The target was an HPt domain-containing protein from Reichenbachiella sp. 5M10, possibly one domain of it: MTSKPNMSNIQAMSRGNKTFEDALLTVVRQELPEEILVFEECIAHLRWMDAAECVHKIKHKISLLGMEEAFLRAEEYENQLKKGESFGEVEFRKLLDSMKTFLEL

The starting binder was a nanobody, numbered here sequentially rather than by an antibody scheme: QVQLQESGGGLVQAGGSLRLSCAASGIISDFNYYAWYRQTPGKQRERIAIILVEGATIYVDSVKGRFTISRDDAKNTMYLQMNSLIPEDTAVYYCNLIPLKPKGFEEFWGRGTQVTVSS

In silico complex, binder last:
């Protein structure tokens, strides 16, 4: 993977306010695990369109964590799911693991 | 180009309520957040509330519990419900929209709307 999770976007959004920075991270830490659980459930039940909606939501967290290339790859995967295809799932799961590691989840 | 227009400001007595609106026009990215800022004369503009596209909100302590930020993406409009107003809330209130993109930083501002809270 050429893109690693980082704080650049969250820091720009926080404009040097550490309290807002910490609050944004808290929101990501609270929301991402649930979004991943729903994604896994959708995949397990072959609900491809619902899985695509989960990927769409997770793309917000990918963008907040400043992962430009990963965002584009997740967008490709979302589009594959909308077509009923599973291409890109292994790469996407690796991305999810890196996000969880960065966020200490 | 995105344009923002605030409305709903005005004069209100302490203890009262106002609802501000921010209408956004133009091409708006799917991933974005809105913020409300306020500014009193002689002071720097202060961010008081943020709302992300999925609804998560963050407030400064001085307005927490009294102000509620919300958004209606079908109308491209953000709101600020201001309750239990006090004279210290008197300020020009500004709407801010930031497209959340993996690359680059971009933001848009409204022209502001005056809120005056009398005792």
């Amino acid at each position: 993977m050429t893109s690693k999770p980082n704080m650049s976007n969250i820091q720009a959004m926080s404009r040097g306010n550490k309290t807002f920075e910490d609050a944004l991270l808290t929101v990501v830490r609270q929301e991402l695990p649930e979004e991943i659980l729903v994604f896994e459930e959708c995949i397990a039940h072959l609900r491809w369109m619902d899985a695509a909606e989960c990927v769409h939501k997770i793309k917000h967290k990918i963008s907040l964590l400043g992962m430009e290339e990963a965002f584009l790859r997740a967008e490709e995967y979302e589009n594959q799911l909308k077509k009923g295809e599973s291409f890109g799932e292994v790469e996407f799961r690796k991305l999810l693991d890196s996000m969880k590691t960065f966020l200490e989840l | 180009q995105v344009q923002l227009q605030e409305s709903g400001g005005g004069l209100v007595q302490a203890g009262g309520s106002l609802r501000l609106s921010c209408a956004a026009s133009g091409i708006i990215s799917d991933f974005n957040y809105y913020a409300w800022y306020r500014q009193t004369p002689g002071k720097q503009r202060e961010r008081i509330a943020i709302i992300l596209v999925e609804g998560a909100t963050i407030y400064v302590d001085s307005v927490k519990g009294r102000f509620t930020i919300s958004r209606d993406d079908a109308k491209n409009t953000m709101y600020l419900q201001m309750n239990s107003l006090i004279p210290e809330d008197t300020a020009v209130y500004y709407c801010n929209l930031i497209p959340l993109k993996p690359k680059g930083f971009e933001e848009f501002w409204g022209r502001g709307t005056q809120v005056t809270v009398s005792s």

The target site was mostly helical. It combined a nonpolar stretch (Met13, Phe20, Ala23, Leu24, Val27), a basic cluster (His56, Lys57, Lys59, His60) and a neighboring patch (Ser63, Leu64, Glu68, Phe71), with Arg15 on a loop. All structures and binding outcomes below came from computation, and none was measured. Each trial altered the template, meaning the best design so far. Substituted residues belong to the binder, and the residues they touched to the target.

## Trial 1: Asn96→Trp and Leu100→Lys

In CDR3, Asn96 only grazed the target's Arg15, while Leu100 rested against Ser63 and Leu64. Predicted affinity fell sharply, and the variant could not be placed reliably on the target. Lysine may have put a charge where a nonpolar contact was needed, although the bulky tryptophan could also have been responsible.

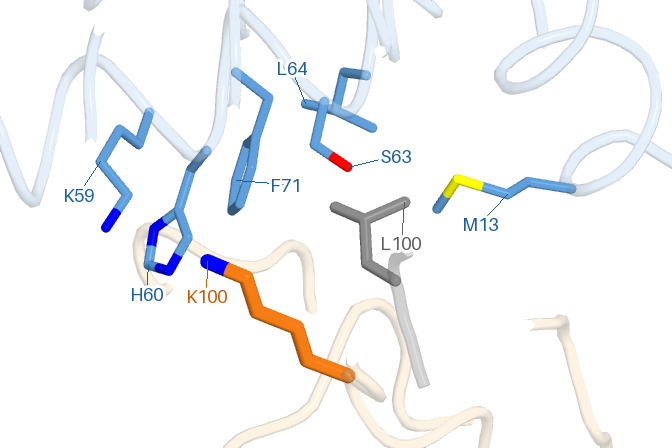
Leu100→Lys overlaid on the template's pose near Ser63 and Leu64, with the old side chain gray, the new one orange and target residues blue. These views use one predicted model apiece and draw its polar contacts as dashes; the text follows the consensus of the predictions, so the two can differ.

## Trial 2: Lys101→His and Lys103→His

Lys101 of CDR3 hydrogen-bonded to the target's Asn9 through its backbone, and Lys103 lay against Glu68. Predicted binding was essentially unchanged, so the template stayed. His101 merely brushed Asn9 and Ser63, and His103 brushed Glu68, suggesting that neither lysine was essential.

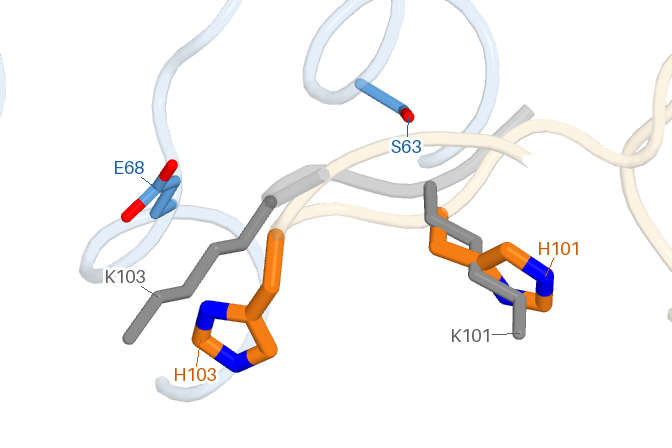
Lys101→His and Lys103→His beside the target's Ser63 and Glu68.

## Trial 3: Ile50→Leu and Glu54→Gly

In CDR2, Ile50 contacted the target's Phe20. Glu54 touched Lys57 and hydrogen-bonded to His60, but sat near the like-charged Glu31. The variant scored about level with the template and was not kept. Leu50 grazed Leu24, Gly54 had no steady partner, and the binder's Leu52 reached Val27. Relief of charge repulsion may have offset the lost contacts.

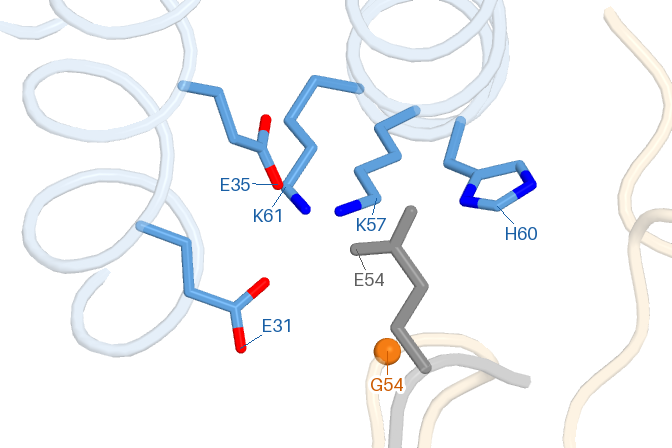
Glu54→Gly with the target's Glu31, Lys57 and His60.

## Trial 4: Phe31→Gly and Leu52→Arg

Phe31 of CDR1 nestled among the target's His56, Lys59, His60 and Phe71, and Leu52 of CDR2 met Leu24. The calculation strongly disfavored the pair and found no dependable binding mode. Removing a well-surrounded ring and bringing charge to a nonpolar surface were both plausible causes.

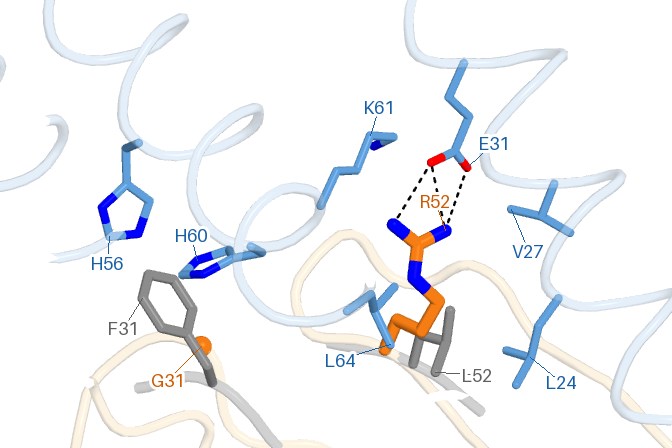
Leu52→Arg and Phe31→Gly with the target's Leu24, Val27, His56 and His60.

## Trial 5: Ile58→Arg and Pro102→Ala

Ile58 of CDR2 covered the target's Phe20, Ala23 and Leu24, while Pro102 of CDR3 leaned on Glu68 and Phe71. This variant was predicted to bind worse, and its position was uncertain. Arginine probably suited the hydrophobic patch poorly, and losing proline's ring may have loosened the loop.

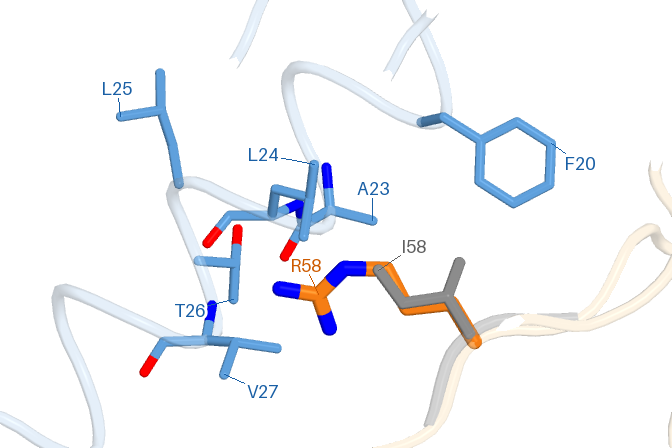
Ile58→Arg overlaid on the template's pose near the target's Phe20, Ala23 and Leu24.

## Trial 6: Asp30→Tyr and Pro102→Gln

Asp30 of CDR1 made only glancing contact with the target's His56, and Pro102 sat against Glu68 and Phe71. Predicted binding was reduced, again without a trustworthy pose. A second setback involving Pro102 hinted that its rigidity or shape mattered, though tyrosine's effect could not be separated.

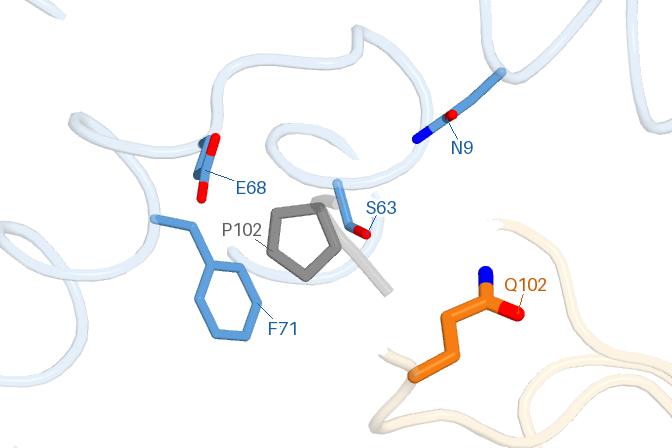
Pro102→Gln overlaid on the template's pose near the target's Glu68 and Phe71.

## Trial 7: Tyr33→Asp and Ile98→Leu

Tyr33 of CDR1 lay on the target's Met13 and hydrogen-bonded to its backbone, while Ile98 of CDR3 skimmed Arg15. Predicted affinity rose, and this variant became the template.

Asp33 hydrogen-bonded to His60 instead, and Leu98 lightly touched Met13. Elsewhere in the binder, Leu52 reached Val27, Pro102 reached Leu72, and the Lys101 backbone bonded to Ser63. A carboxylate plausibly complemented the target's basic cluster, but the two substitutions were not tested apart.

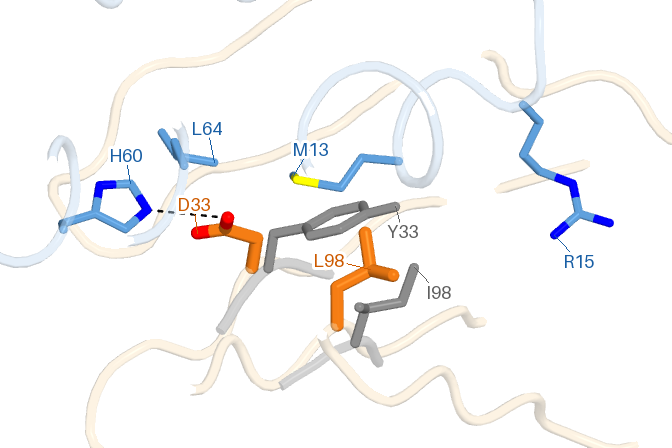
Tyr33→Asp and Ile98→Leu with the target's Met13, Arg15 and His60.

## Trial 8: Val53→Pro and Pro102→Leu

Val53 of CDR2 touched the target's His60, and Pro102 now rested on Phe71 and Leu72. The variant scored far below the template, with no reliable pose. Proline restricts the backbone, so adding one and removing another may have reshaped both loops.

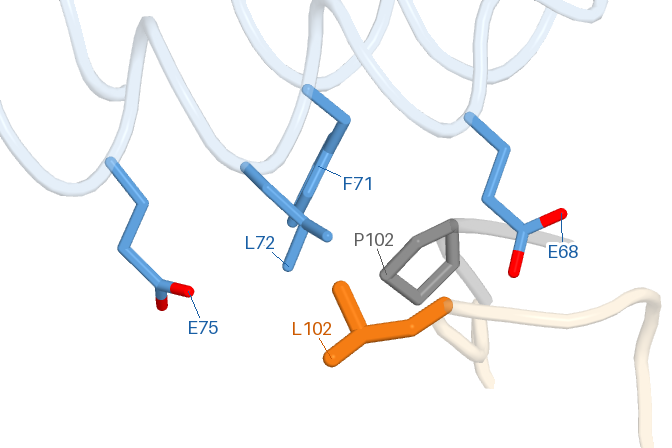
Pro102→Leu near the target's Glu68, Phe71, Leu72 and Glu75.

## Trial 9: Leu98→Ile and Pro102→Leu

Leu98 had only light contact with the target's Met13, while Pro102 met Phe71 and Leu72. Predicted binding was greatly reduced, and no convincing complex emerged. Because the starting design had accommodated Ile98, suspicion fell on Leu102: hydrophobicity alone apparently could not replace proline.

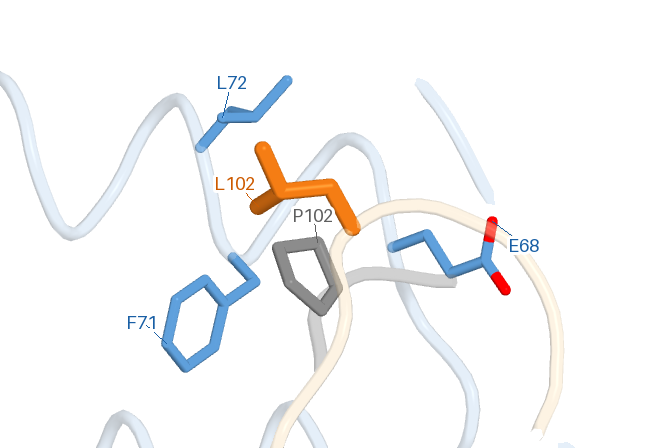
Pro102→Leu beside the target's Glu68, Phe71 and Leu72.

## Trial 10: Leu100→Arg and Lys103→Ile

Leu100 sat among the target's Met13, Ser63 and Leu64, and Lys103 touched Glu68. The pair was heavily disfavored by the calculation, which left the binder's placement unresolved. As in trial 1, a positive charge at position 100 may have spoiled nonpolar packing, although Ile103 could have contributed.

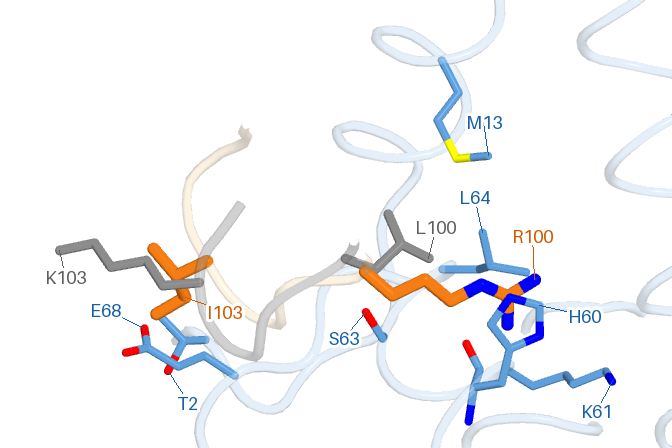
Leu100→Arg and Lys103→Ile overlaid on the template's pose near the target's Met13, Leu64 and Glu68.

## Trial 11: Ile28→Thr and Leu98→Ile

Ile28 of CDR1 had no lasting target contact, and Leu98 grazed Met13. The variant scored far above the template and replaced it, keeping Asp33.

The restored Ile98 packed against Met13, while Thr28 still had no steady partner. The binder lost the Leu52 contact with Val27 and the Lys101 bond to Ser63. Isoleucine's branching may have fitted Met13 better, and threonine may have influenced CDR1 indirectly, but the contacts did not explain so large a gain.

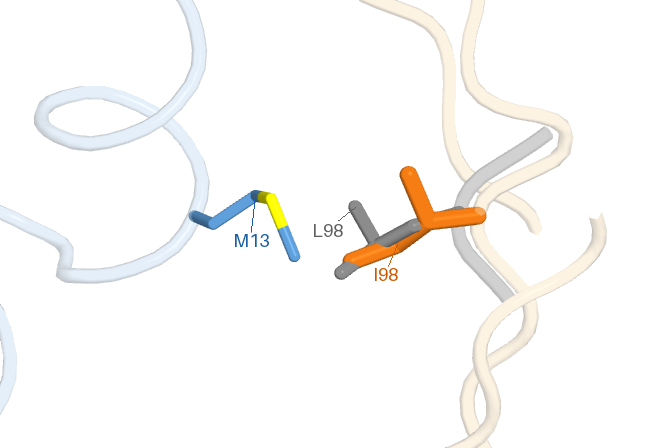
Leu98→Ile beside the target's Met13.

## Trial 12: Phe31→Tyr and Phe105→Tyr

Phe31 contacted the target's His56, Lys59, His60 and Phe71, and Phe105 of CDR3 covered Ala12 and Met13. With both rings hydroxylated, predicted affinity dropped steeply.

Tyr105 kept its partners, whereas Tyr31 retained only His56. The binder's Leu100 shifted from Leu64 toward His60, Ile98 left Met13, and Tyr37 stopped packing on Arg15. This pattern suggested that the space around position 31 could not accommodate a hydroxyl.

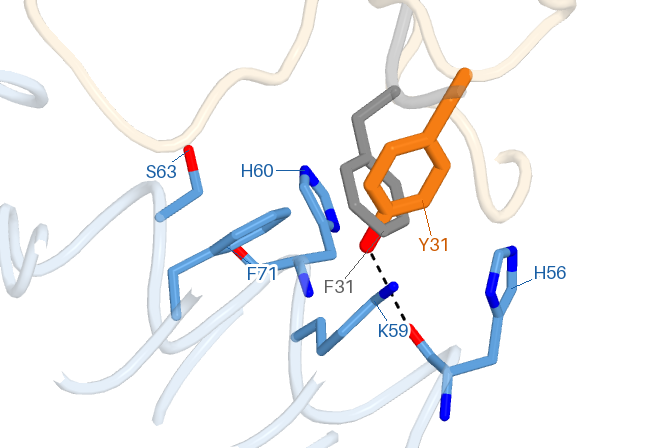
Phe31→Tyr among the target's His56, Lys59, His60 and Phe71.

## Trial 13: Leu52→Lys and Val53→Thr

Leu52 bridged the target's Leu24 and His60, and Val53 also touched His60. The variant was predicted to bind much worse and lacked a credible pose. Both substitutions made a nonpolar surface more polar. Together with trial 4, this suggested that positive charge suited position 52 poorly.

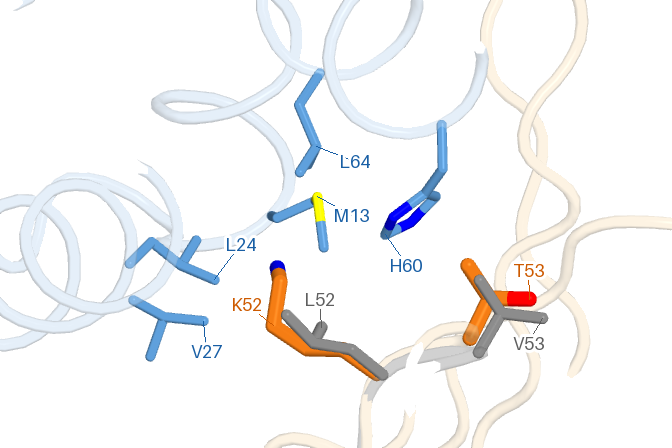
Leu52→Lys and Val53→Thr overlaid on the template's pose near the target's Leu24, Val27 and His60.

## Trial 14: Asp30→Asn and Phe31→Asn

Asp30 now lay against the target's His56, and Phe31 occupied its usual place among His56, Lys59, His60 and Phe71. The calculation put this variant far below the template.

Asn30 had no steady contact, and Asn31 only brushed His56. The binder's Leu100 again traded Leu64 for His60, and new contacts from Arg47 to the Ser14 backbone and from Val60 to Phe20 did not compensate. A small amide probably could not reproduce the ring's packing, and losing Asp30's charge may have added to the cost.

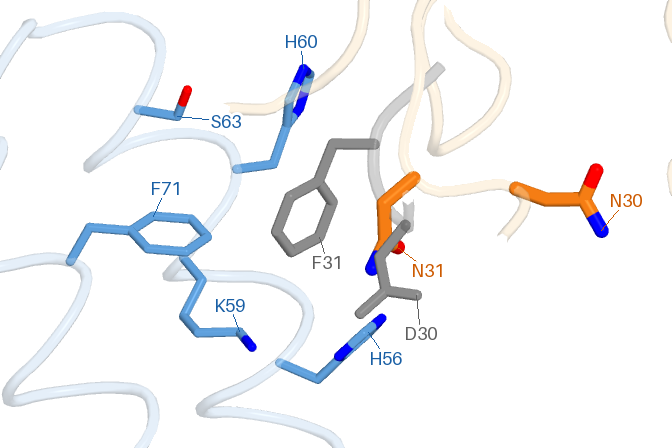
Phe31→Asn and Asp30→Asn near the target's His56, Lys59, His60 and Phe71.

## Trial 15: Ile98→Trp and Lys101→Arg

Ile98 rested on the target's Met13, and the Lys101 backbone bonded to Asn9. Predicted binding was much reduced. The nanobody adopted a different pose, with Trp98 against His56, Lys57 and His60, and Arg101 grazing Leu24. Tryptophan may have been too large for the original space beside Met13.

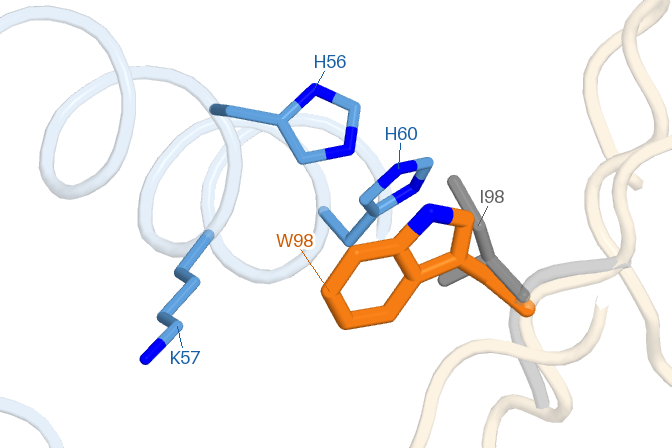
Ile98→Trp near the target's His56, Lys57 and His60, with the old binder overlaid on the new pose.

## Trial 16: Lys103→Asp and Phe105→Leu

Lys103 touched the target's Glu68, and Phe105 lay over Ala12 and Met13. Predicted affinity fell a long way, and the pose became uncertain. Aspartate could have repelled Glu68, while leucine offered less surface than an aromatic ring.

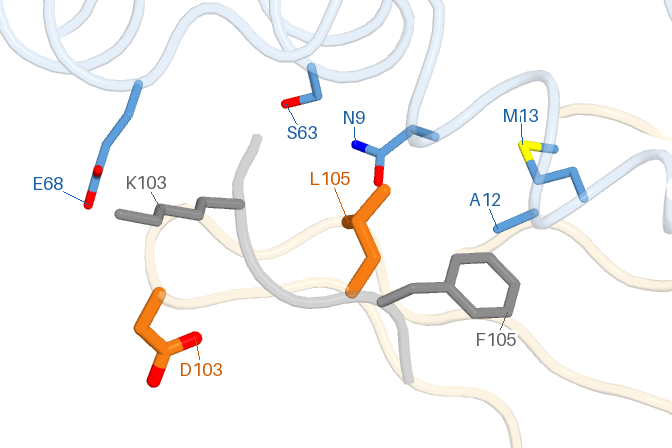
Lys103→Asp and Phe105→Leu overlaid on the template's pose near the target's Ala12, Met13 and Glu68.

## The final design and the site's preferences

The best design came from trial 11: QVQLQESGGGLVQAGGSLRLSCAASGITSDFNDYAWYRQTPGKQRERIAIILVEGATIYVDSVKGRFTISRDDAKNTMYLQMNSLIPEDTAVYYCNLIPLKPKGFEEFWGRGTQVTVSS

It differed from the start only by Ile28→Thr and Tyr33→Asp, yet was predicted to bind far better, with a confidently modelled interface.

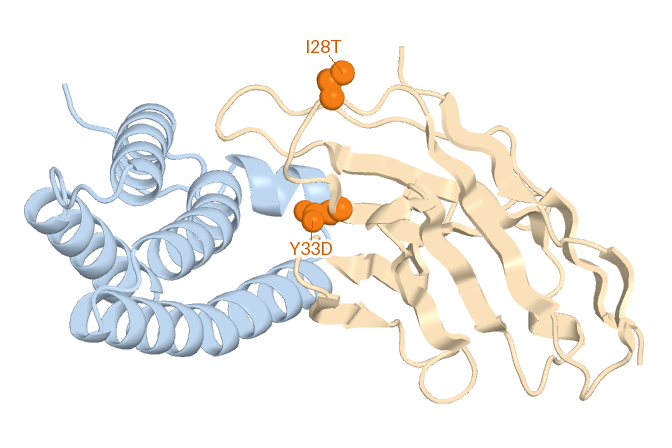
The final complex, with the target pale blue, the binder pale orange and side chains that differ from the start as orange spheres.

Because substitutions came in pairs, preferences at single positions remained inferences. The predictions favored a largely nonpolar binder surface: Phe31 among the target's His56, Lys59, His60 and Phe71; Leu52 and Ile58 on the patch around Leu24; Ile98 and an aromatic residue at 105 on Met13; Leu100 on Ser63 and Leu64; and a rigid Pro102 by Phe71.

Among polar contacts, the favored design paired Asp33 with the target's His60. It also retained a Tyr37 hydrogen bond and a Glu107 salt bridge to Arg15, though neither residue was varied. Binder positions 50, 54, 101 and 103 tolerated some change.

The predictions argued against positive charge at 52, 58 or 100, replacing Phe31 or Pro102, a bulky residue at 98, and an acid at 103 facing the target's Glu68.